Designing a minibinder against a LAGLIDADG homing endonuclease protein

The target is a homing endonuclease LAGLIDADG domain-containing protein from Oscillospiraceae.

Target sequence: MKMNKEVCSFMNTISYIMRSDGYYLLHVSKKDDVNRHKILAGYYDDKYVYFIPSVVIAANDMVSFAEKERKVNMQRVLRQLARWSFIKSTKHKSGEVRYRLEKRIGKTRYRYITFHKNIFLIWIAKEMLGWV

Starting binder: MSEFQKLRRKLVEAVEELFEVIRRLRNTSDEEEKKRYKKEIKEIKKELKKLFKRLDELMEKLSD

Predicted structure:
């Protein structure tokens, strides 16, 4: 499976962000609780995690460099994740599928990579068991 | 409910059960309870292996 490697690299980056002391997520109801010592990677609620794409892409570039791997094609990765229902997507009027979804959090409207929250539990368990 | 959603639910339930039994194992000093919990963990790991195999198969079918 050719794309499995790129998707695994991306999911490893997501796992790194979730475990690292250098990144944090804010609950959507507590959007003003900024931590100036960490990088805000996104927001969450009961069902979803809303990742800031530029932060995730930068983290993936850093992890790929450290592991001496090629940079991933983000559009291709997001398409595959959407097919697996790991992330949400929408169909534009033109028929174009969008993998970064608009959401208003407080005063800010941004396009986020929107993950189903329970995917992280499954993926982390798979990694811990050595079945990645 | 789609096949993928049903599989995802089963996986979440099994993973949550695994972590709970691991927590119980870490919190007991009774050797008979430790033996029982280790056996339960082994059984849950077997079920998780089957579920992840099914997940990999479904993901491959949905891969470009």
């Amino acid at each position: 499976m050719k794309m499995n490697k790129e998707v695994c690299s991306f999911m490893n980056t997501i796992s790194y962000i979730m475990r690292s002391d250098g990144y944090y997520l804010l609950h959507v109801s507590k959007k003003d609780d900024v931590n100036r010592h960490k990088i805000l990677a996104g927001y969450y609620d009961d069902k979803y995690v809303y990742f800031i794409p530029s932060v995730v892409i930068a983290a993936n570039d850093m992890v790929s460099f450290a592991e001496k791997e090629r940079k991933v094609n983000m559009q291709r990765v997001l398409r595959q994740l959407a097919r697996w229902s790991f992330i949400k997507s929408t169909k534009h009027k033109s028929g174009e599928v969008r993998y970064r979804l608009e959401k208003r959090i407080g005063k800010t409207r941004y396009r986020y990579i929107t993950f189903h929250k329970n995917i992280f539990l499954i993926w982390i368990a798979k990694e811990m068991l050595g079945w990645v | 409910m789609s096949e993928f959603q049903k599989l995802r639910r089963k996986l979440v339930e099994a993973v949550e059960e695994l972590f709970e039994v691991i927590r119980r194992l870490r919190n007991t000093s009774d050797e008979e309870e430790k033996k029982r919990y280790k056996k339960e963990i082994k059984e849950i790991k077997k079920e998780l292996k089957k579920l992840f195999k099914r997940l990999d198969e479904l993901m491959e079918k949905l891969s470009d």

All structures and binding effects here come from computation, not from experiments.

Step 1. The binder takes V12P, E16L and K45R. Its V12 rests against target N118 and I122, E16 grazes target L121, and K45 lies on target L129. The way I see it, the trio is a predicted loss for binding, so the starting design remains the current lead. The variant has no reliable pose from which to read contacts. I suspect the proline, which interrupts backbone hydrogen bonding in the first helix.

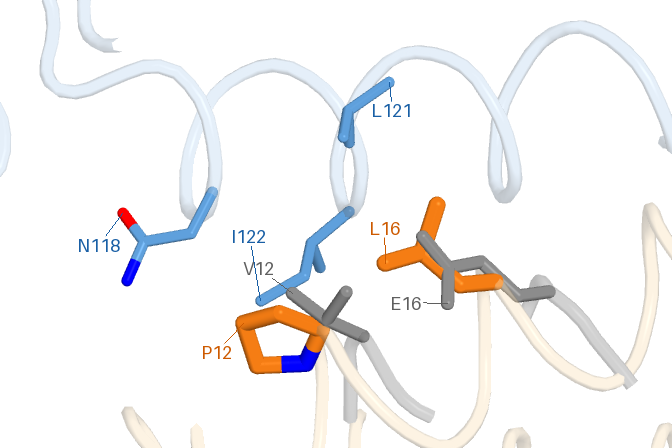
V12P and E16L near target N118, L121 and I122, with old side chains in gray, new ones in orange and target residues in blue. Only one of the repeated predictions is pictured each time, with dashes for its possible hydrogen bonds; the description keeps to bonds found in a majority of the models.

Step 2. K45M and D56E alter the second helix, where K45 meets target L129 and D56 forms a salt bridge with target K126. In this variant, the modelled bond with the target is weaker than in the current lead. Its placement is uncertain. Glutamate keeps the charge, but its extra length may suit the salt bridge less well.

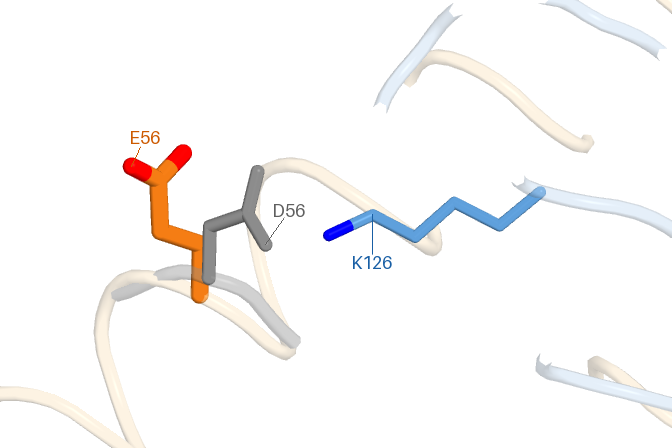
D56E beside target K126, with the variant overlaid on the earlier design's pose.

Step 3. Next come R8A, F19I and K49F. Binder R8 hydrogen-bonds to the backbone of target S85 and leans on I119 and I122, F19 covers target L121 and M128, and K49 lies against target W131. Engineered into the current lead, these substitutions are predicted to loosen binding. No dependable complex emerges. Alanine cannot make a side-chain hydrogen bond, which is one plausible cost.

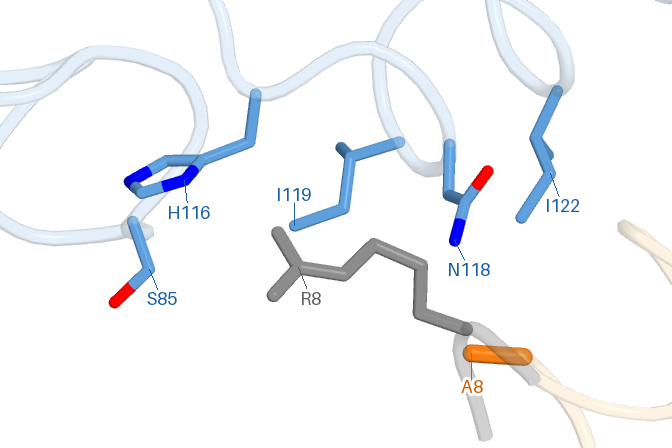
R8A near target S85, I119 and I122.

Step 4. This step combines F4G, L48M and K49N. Binder F4 sits on target W84, S85 and F86, while L48 and K49 touch target W131. I read the combination as a computed loss for binding. The new contacts cannot be assigned, but glycine removes the whole aromatic side chain, and both glycine and asparagine are poor helix formers.

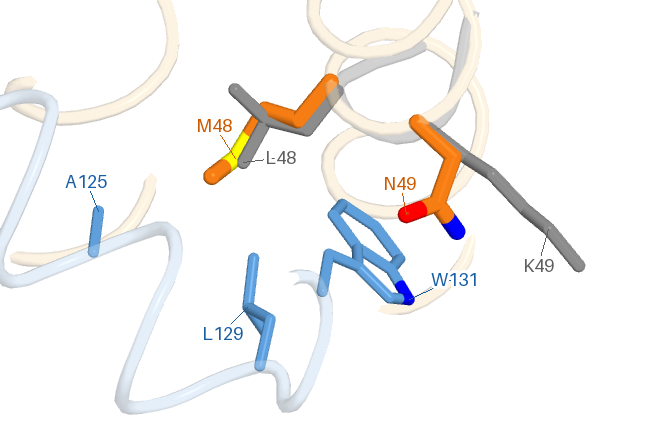
L48M and K49N near target A125, L129 and W131, with the variant overlaid on the earlier design's pose.

Step 5. The substitutions are R8Q, V15I, E31G and I41A. Binder R8 engages target S85, I119 and I122, and V15 touches target L121 and A125. E31 and I41, in the binder's second helix, have no lasting target contact. Here the predicted bond is far stronger than in the current lead, and all four substitutions carry forward. Q8 keeps arginine's contacts, including the hydrogen bond, and I15 additionally reaches target I122, although binder F19 loses touch with target L121. Isoleucine's extra carbon may fill the hydrophobic surface better, but no substitution is tested alone.

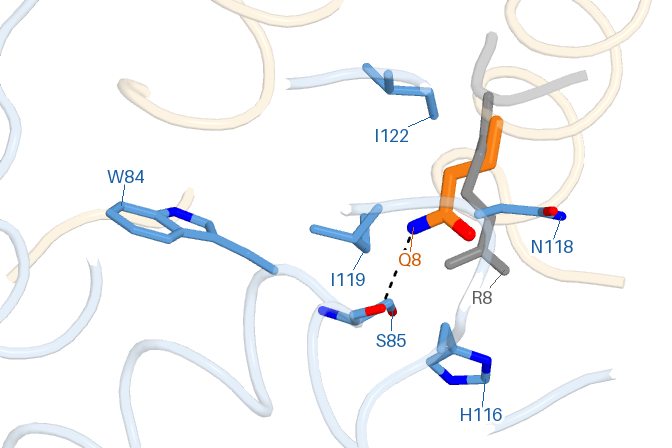
R8Q among target W84, S85, I119 and I122.

Step 6. V12I, I15F and K45L go in together. Binder V12 now contacts target N118, L121 and I122, I15 covers target L121, I122 and A125, and K45 only brushes target L129. Built into the current lead, the set is expected to loosen binding sharply. The pose is unresolved. My guess is that enlarging positions 12 and 15 crowds the facing target helix.

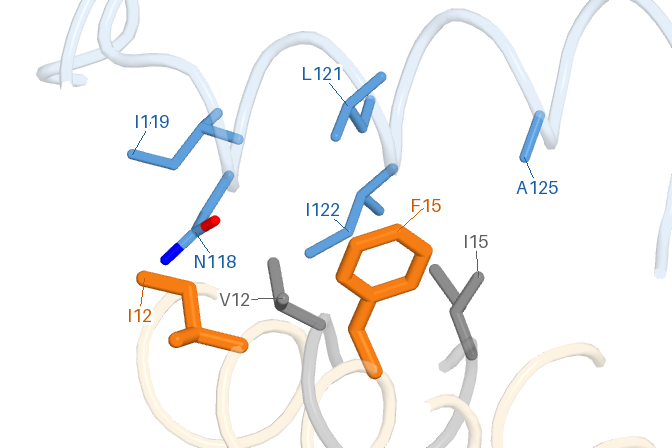
I15F and V12I facing target N118, L121, I122 and A125.

Step 7. The binder's C-terminal end receives M59L, L62A, S63A and D64E. M59 touches target W84, F86 and W123, L62 touches target W84, S63 skims target Q80 and W84, and D64 pairs with target R83. Backbone hydrogen bonds also tie this stretch to target Q80 and W84. To me, this is a large predicted loss for binding. Without a trustworthy pose, I can only infer that shorter side chains at 59 and 62 leave target W84 less well covered.

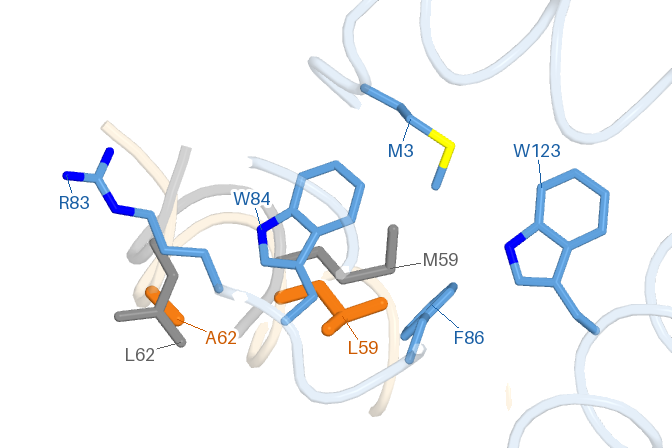
M59L and L62A near target R83, W84, F86 and W123.

Step 8. This variant carries F4P, F19L, K45E and L55F. Binder F4 lies across target W84 to F86 and F19 on target M128, while K45 and L55 lightly touch target L129 and I122, respectively. Its computed bond with the target is much weaker than in the current lead. It finds no clear binding position. Proline at 4 could both give up packing and distort the start of the helix.

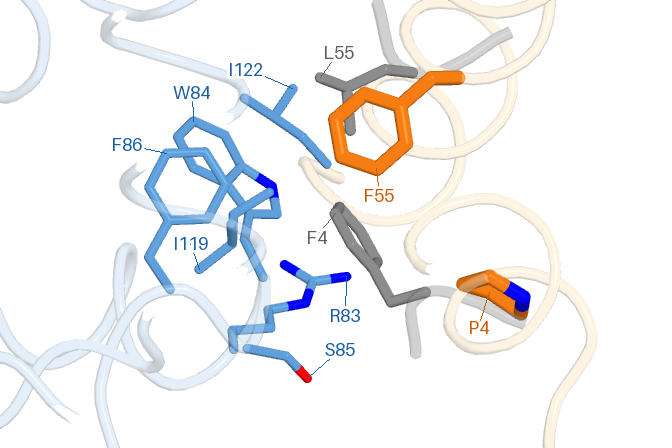
F4P and L55F near target W84, S85, F86 and I122.

Step 9. Here we have F4V, F19H, M59L and E60Q. Binder F4 and M59 share target W84 and F86, F19 meets target M128, and E60 grazes target K2. The way I see it, the set is a major modelled loss for binding. The complex is too uncertain to interpret, though branched valine and leucine may lack the reach needed around the target's aromatic rings.

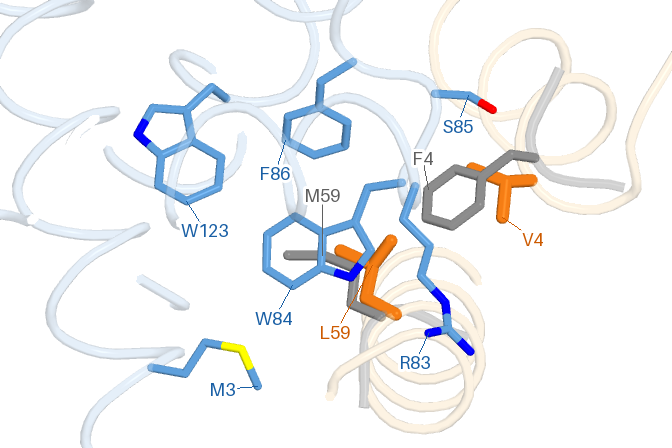
M59L and F4V around target W84, S85, F86 and W123.

Step 10. Q8W and L62T are paired. Binder Q8 bonds to the backbone of target S85 beside I119 and I122, and L62 rests on target W84 with a backbone hydrogen bond to target Q80. Engineered into the current lead, the pair greatly loosens predicted binding. No credible pose remains. Tryptophan may be too bulky for a site that takes arginine or glutamine, and threonine offers less hydrophobic surface than leucine.

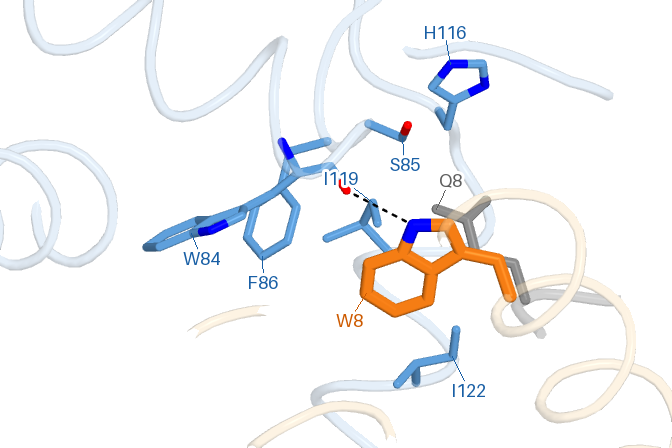
Q8W near target S85, F86, I119 and I122.

Step 11. The binder gets L18N, K45S, L48R and L62A. L18, K45 and L48 all brush target L129, L48 also skims target W131, and L62 contacts target Q80 and W84. I count this as a large computed loss for binding. The binding geometry is unclear. Polar replacements at 18 and 48 might unsettle the binder's own helix packing, and L62A again trims a side chain that covers target W84.

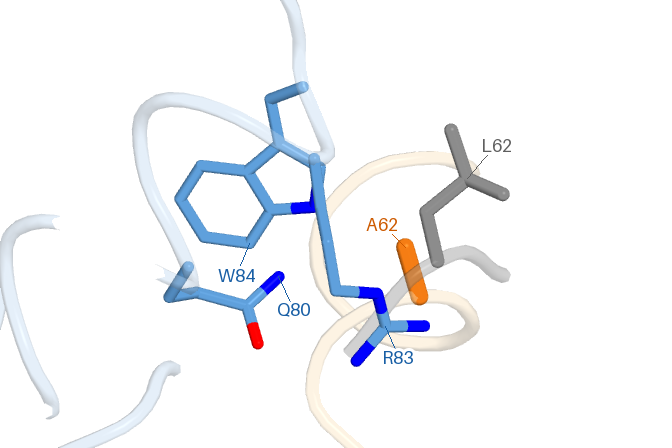
L62A beside target Q80, R83 and W84.

Step 12. I22L and K42Q change a residue in each binder helix, neither in sustained contact with the target. In this variant, the predicted bond is stronger than in the current lead, so both are kept. L22 and Q42 make no lasting target contact either, and the interface does not explain the gain.

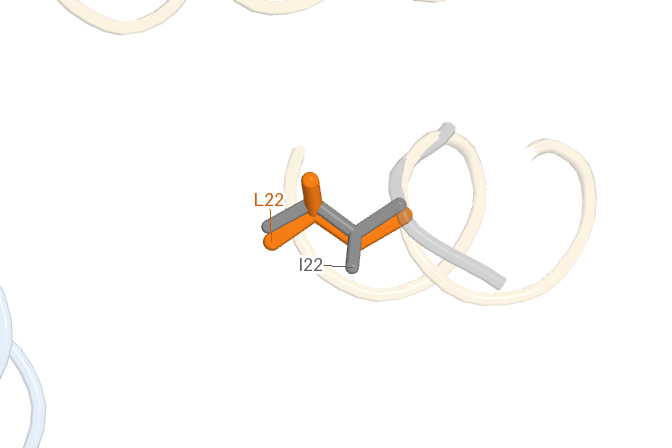
I22L, with no target residue close enough to draw.

Step 13. Next are F4W, L11F and L62Q. Binder F4 and L62 both lean on target W84, and L11 sits against target I122. Added to the current lead, these substitutions are expected to loosen binding severely. The variant cannot be placed with confidence. Larger rings at 4 and 11 may not fit, while glutamine puts a polar group where leucine meets the target's tryptophan.

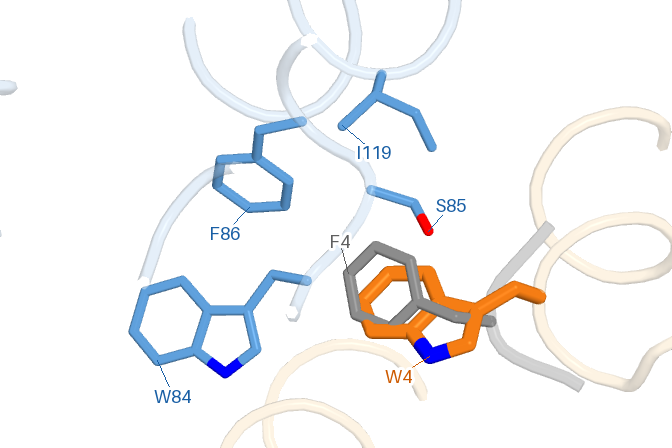
F4W near target W84, S85, F86 and I119.

Step 14. This step brings I15Y, F19W and L62R. Binder I15 nestles among target L121, I122 and A125, F19 touches target M128, and L62 lies on target W84. I see a large predicted loss for binding. There is no convincing pose. As in step 6, an aromatic ring at 15 may be too big, although the other substitutions could contribute.

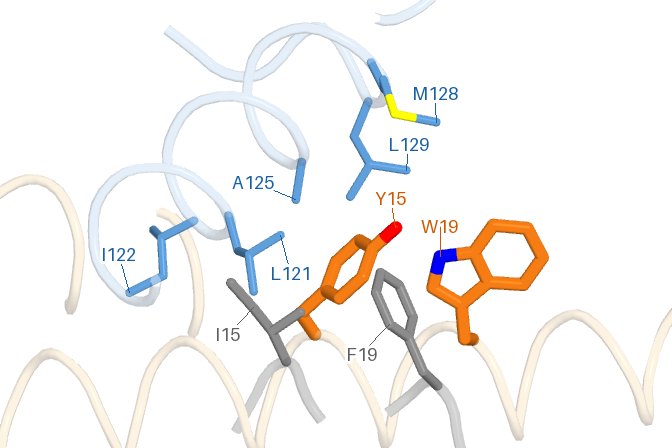
I15Y and F19W facing target L121, I122, A125 and M128.

Step 15. The substitutions are F4M, K10Q and F52Y. Binder F4 covers target W84 to F86, K10 has no persistent target partner, and F52 sits among target I122, K126 and W131. The variant's modelled bond is stronger than in the current lead, and all three carry forward. Y52 retains the ring's packing and adds hydrogen bonds to the backbone of target I122 and K126. M4 holds target W84 and S85 but releases F86, Q10 stays off the interface, and binder Q8 gains a hydrogen bond to the backbone of target W84. The tyrosine hydroxyl is an appealing explanation, though flexible methionine may also help Q8 settle.

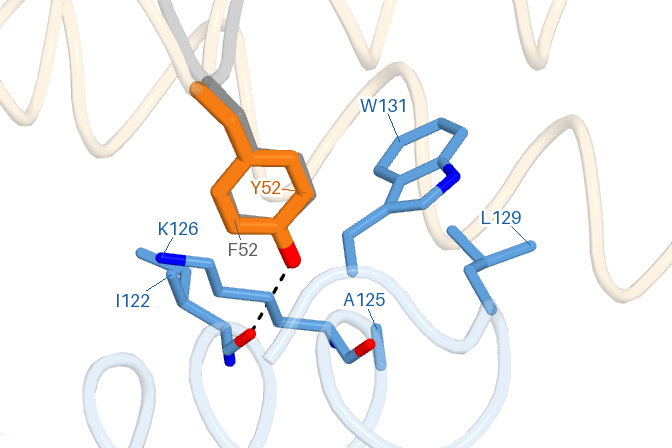
F52Y among target I122, K126 and W131.

Step 16. L25Y and K49Y follow. Binder L25 has no regular target contact, and K49 lies along target W131. Engineered into the current lead, the pair roughly preserves predicted binding and is not adopted. Y49 still touches target W131, and Y25 gains no partner. A ring at 49 apparently offers little over lysine's hydrocarbon stem.

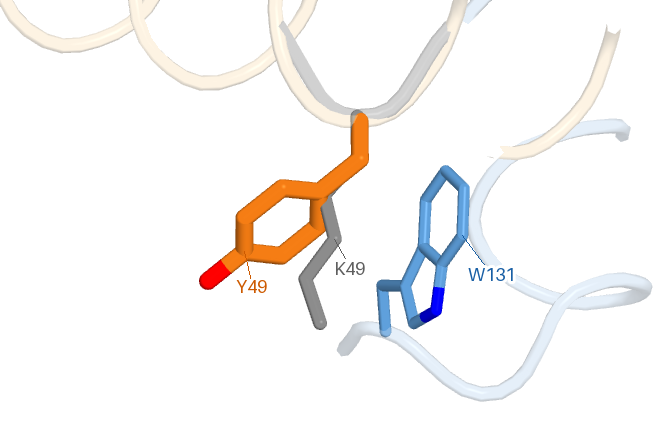
K49Y beside target W131.

Step 17. M4S and I15V shorten two binder side chains. M4 contacts target W84 and S85, and I15 contacts target L121, I122 and A125. The way I see it, the pair is a large predicted loss for binding. S4 trades its packing for a hydrogen bond to the backbone of target W84, V15 loses target I122, and binder D56 picks up target M1. The new contacts seem unable to repay the lost packing, though I cannot separate the two substitutions.

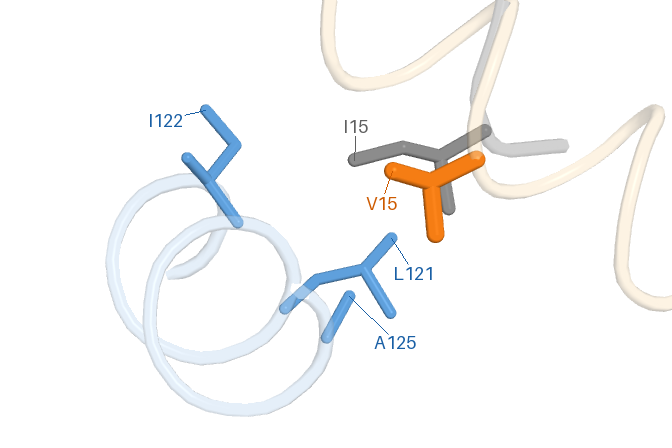
I15V facing target L121, I122 and A125.

Step 18. R9A, D30S and K38W alter the binder's first helix, connecting loop and second helix, at positions with no stable target contact. In this variant, the computed bond is about as strong as in the current lead, which stays unchanged. None of the new residues engages the target, consistent with that result.

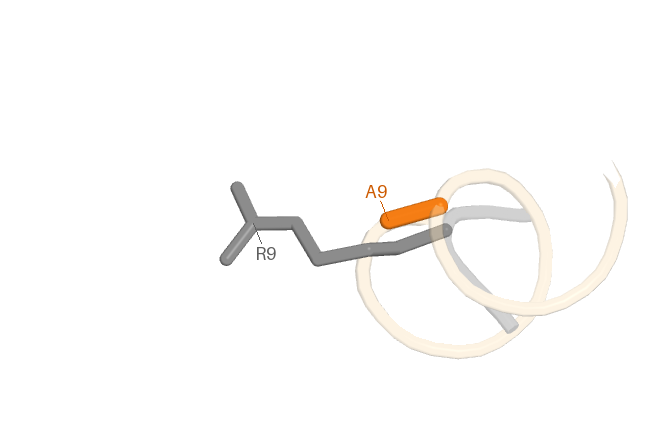
R9A, with no target residue near enough to show.

The best design overall comes from step 15 and is predicted to bind far better than the start, with a confidently modelled interface. It carries F4M, R8Q, K10Q, V15I, I22L, E31G, I41A, K42Q and F52Y.

Final binder: MSEMQKLQRQLVEAIEELFEVLRRLRNTSDGEEKKRYKKEAQEIKKELKKLYKRLDELMEKLSD

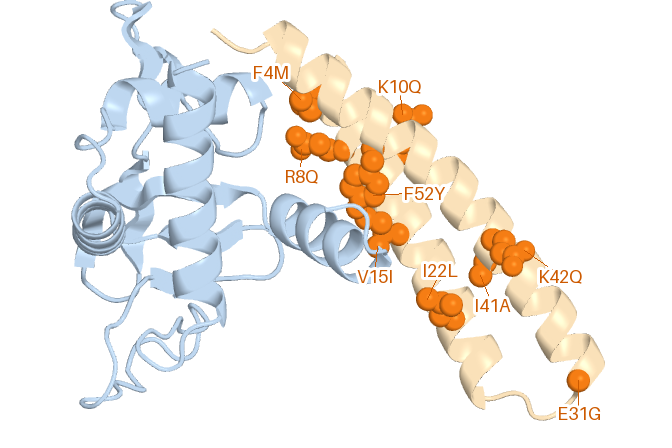
The final complex, with the target in pale blue, the binder in pale orange and side chains that differ from the start as orange spheres.

So what does this target want? Along its helix from N118 to L129, the predictions favor medium-sized aliphatic binder residues, namely L11, V12, I15 and L18, with F19 against target M128. They favor tyrosine at binder position 52, where it both packs and bonds to the target backbone, and they retain D56 opposite target K126. Binder K45, L48 and K49 cover target W131, with tyrosine also tolerated at 49.

Around target W84, the predictions favor hydrophobic side chains with enough reach, as in binder M4, M59 and L62. Binder Q8 supplies a slim hydrogen-bond donor to the target backbone, and D64 supplies an acid for target R83. Variants with proline in the first helix, aromatic rings at 8, 11 or 15, small residues at 4, or small or polar replacements for L62 are all predicted to bind worse. Since every step changes several residues, treat these as patterns to avoid rather than proven effects of single substitutions.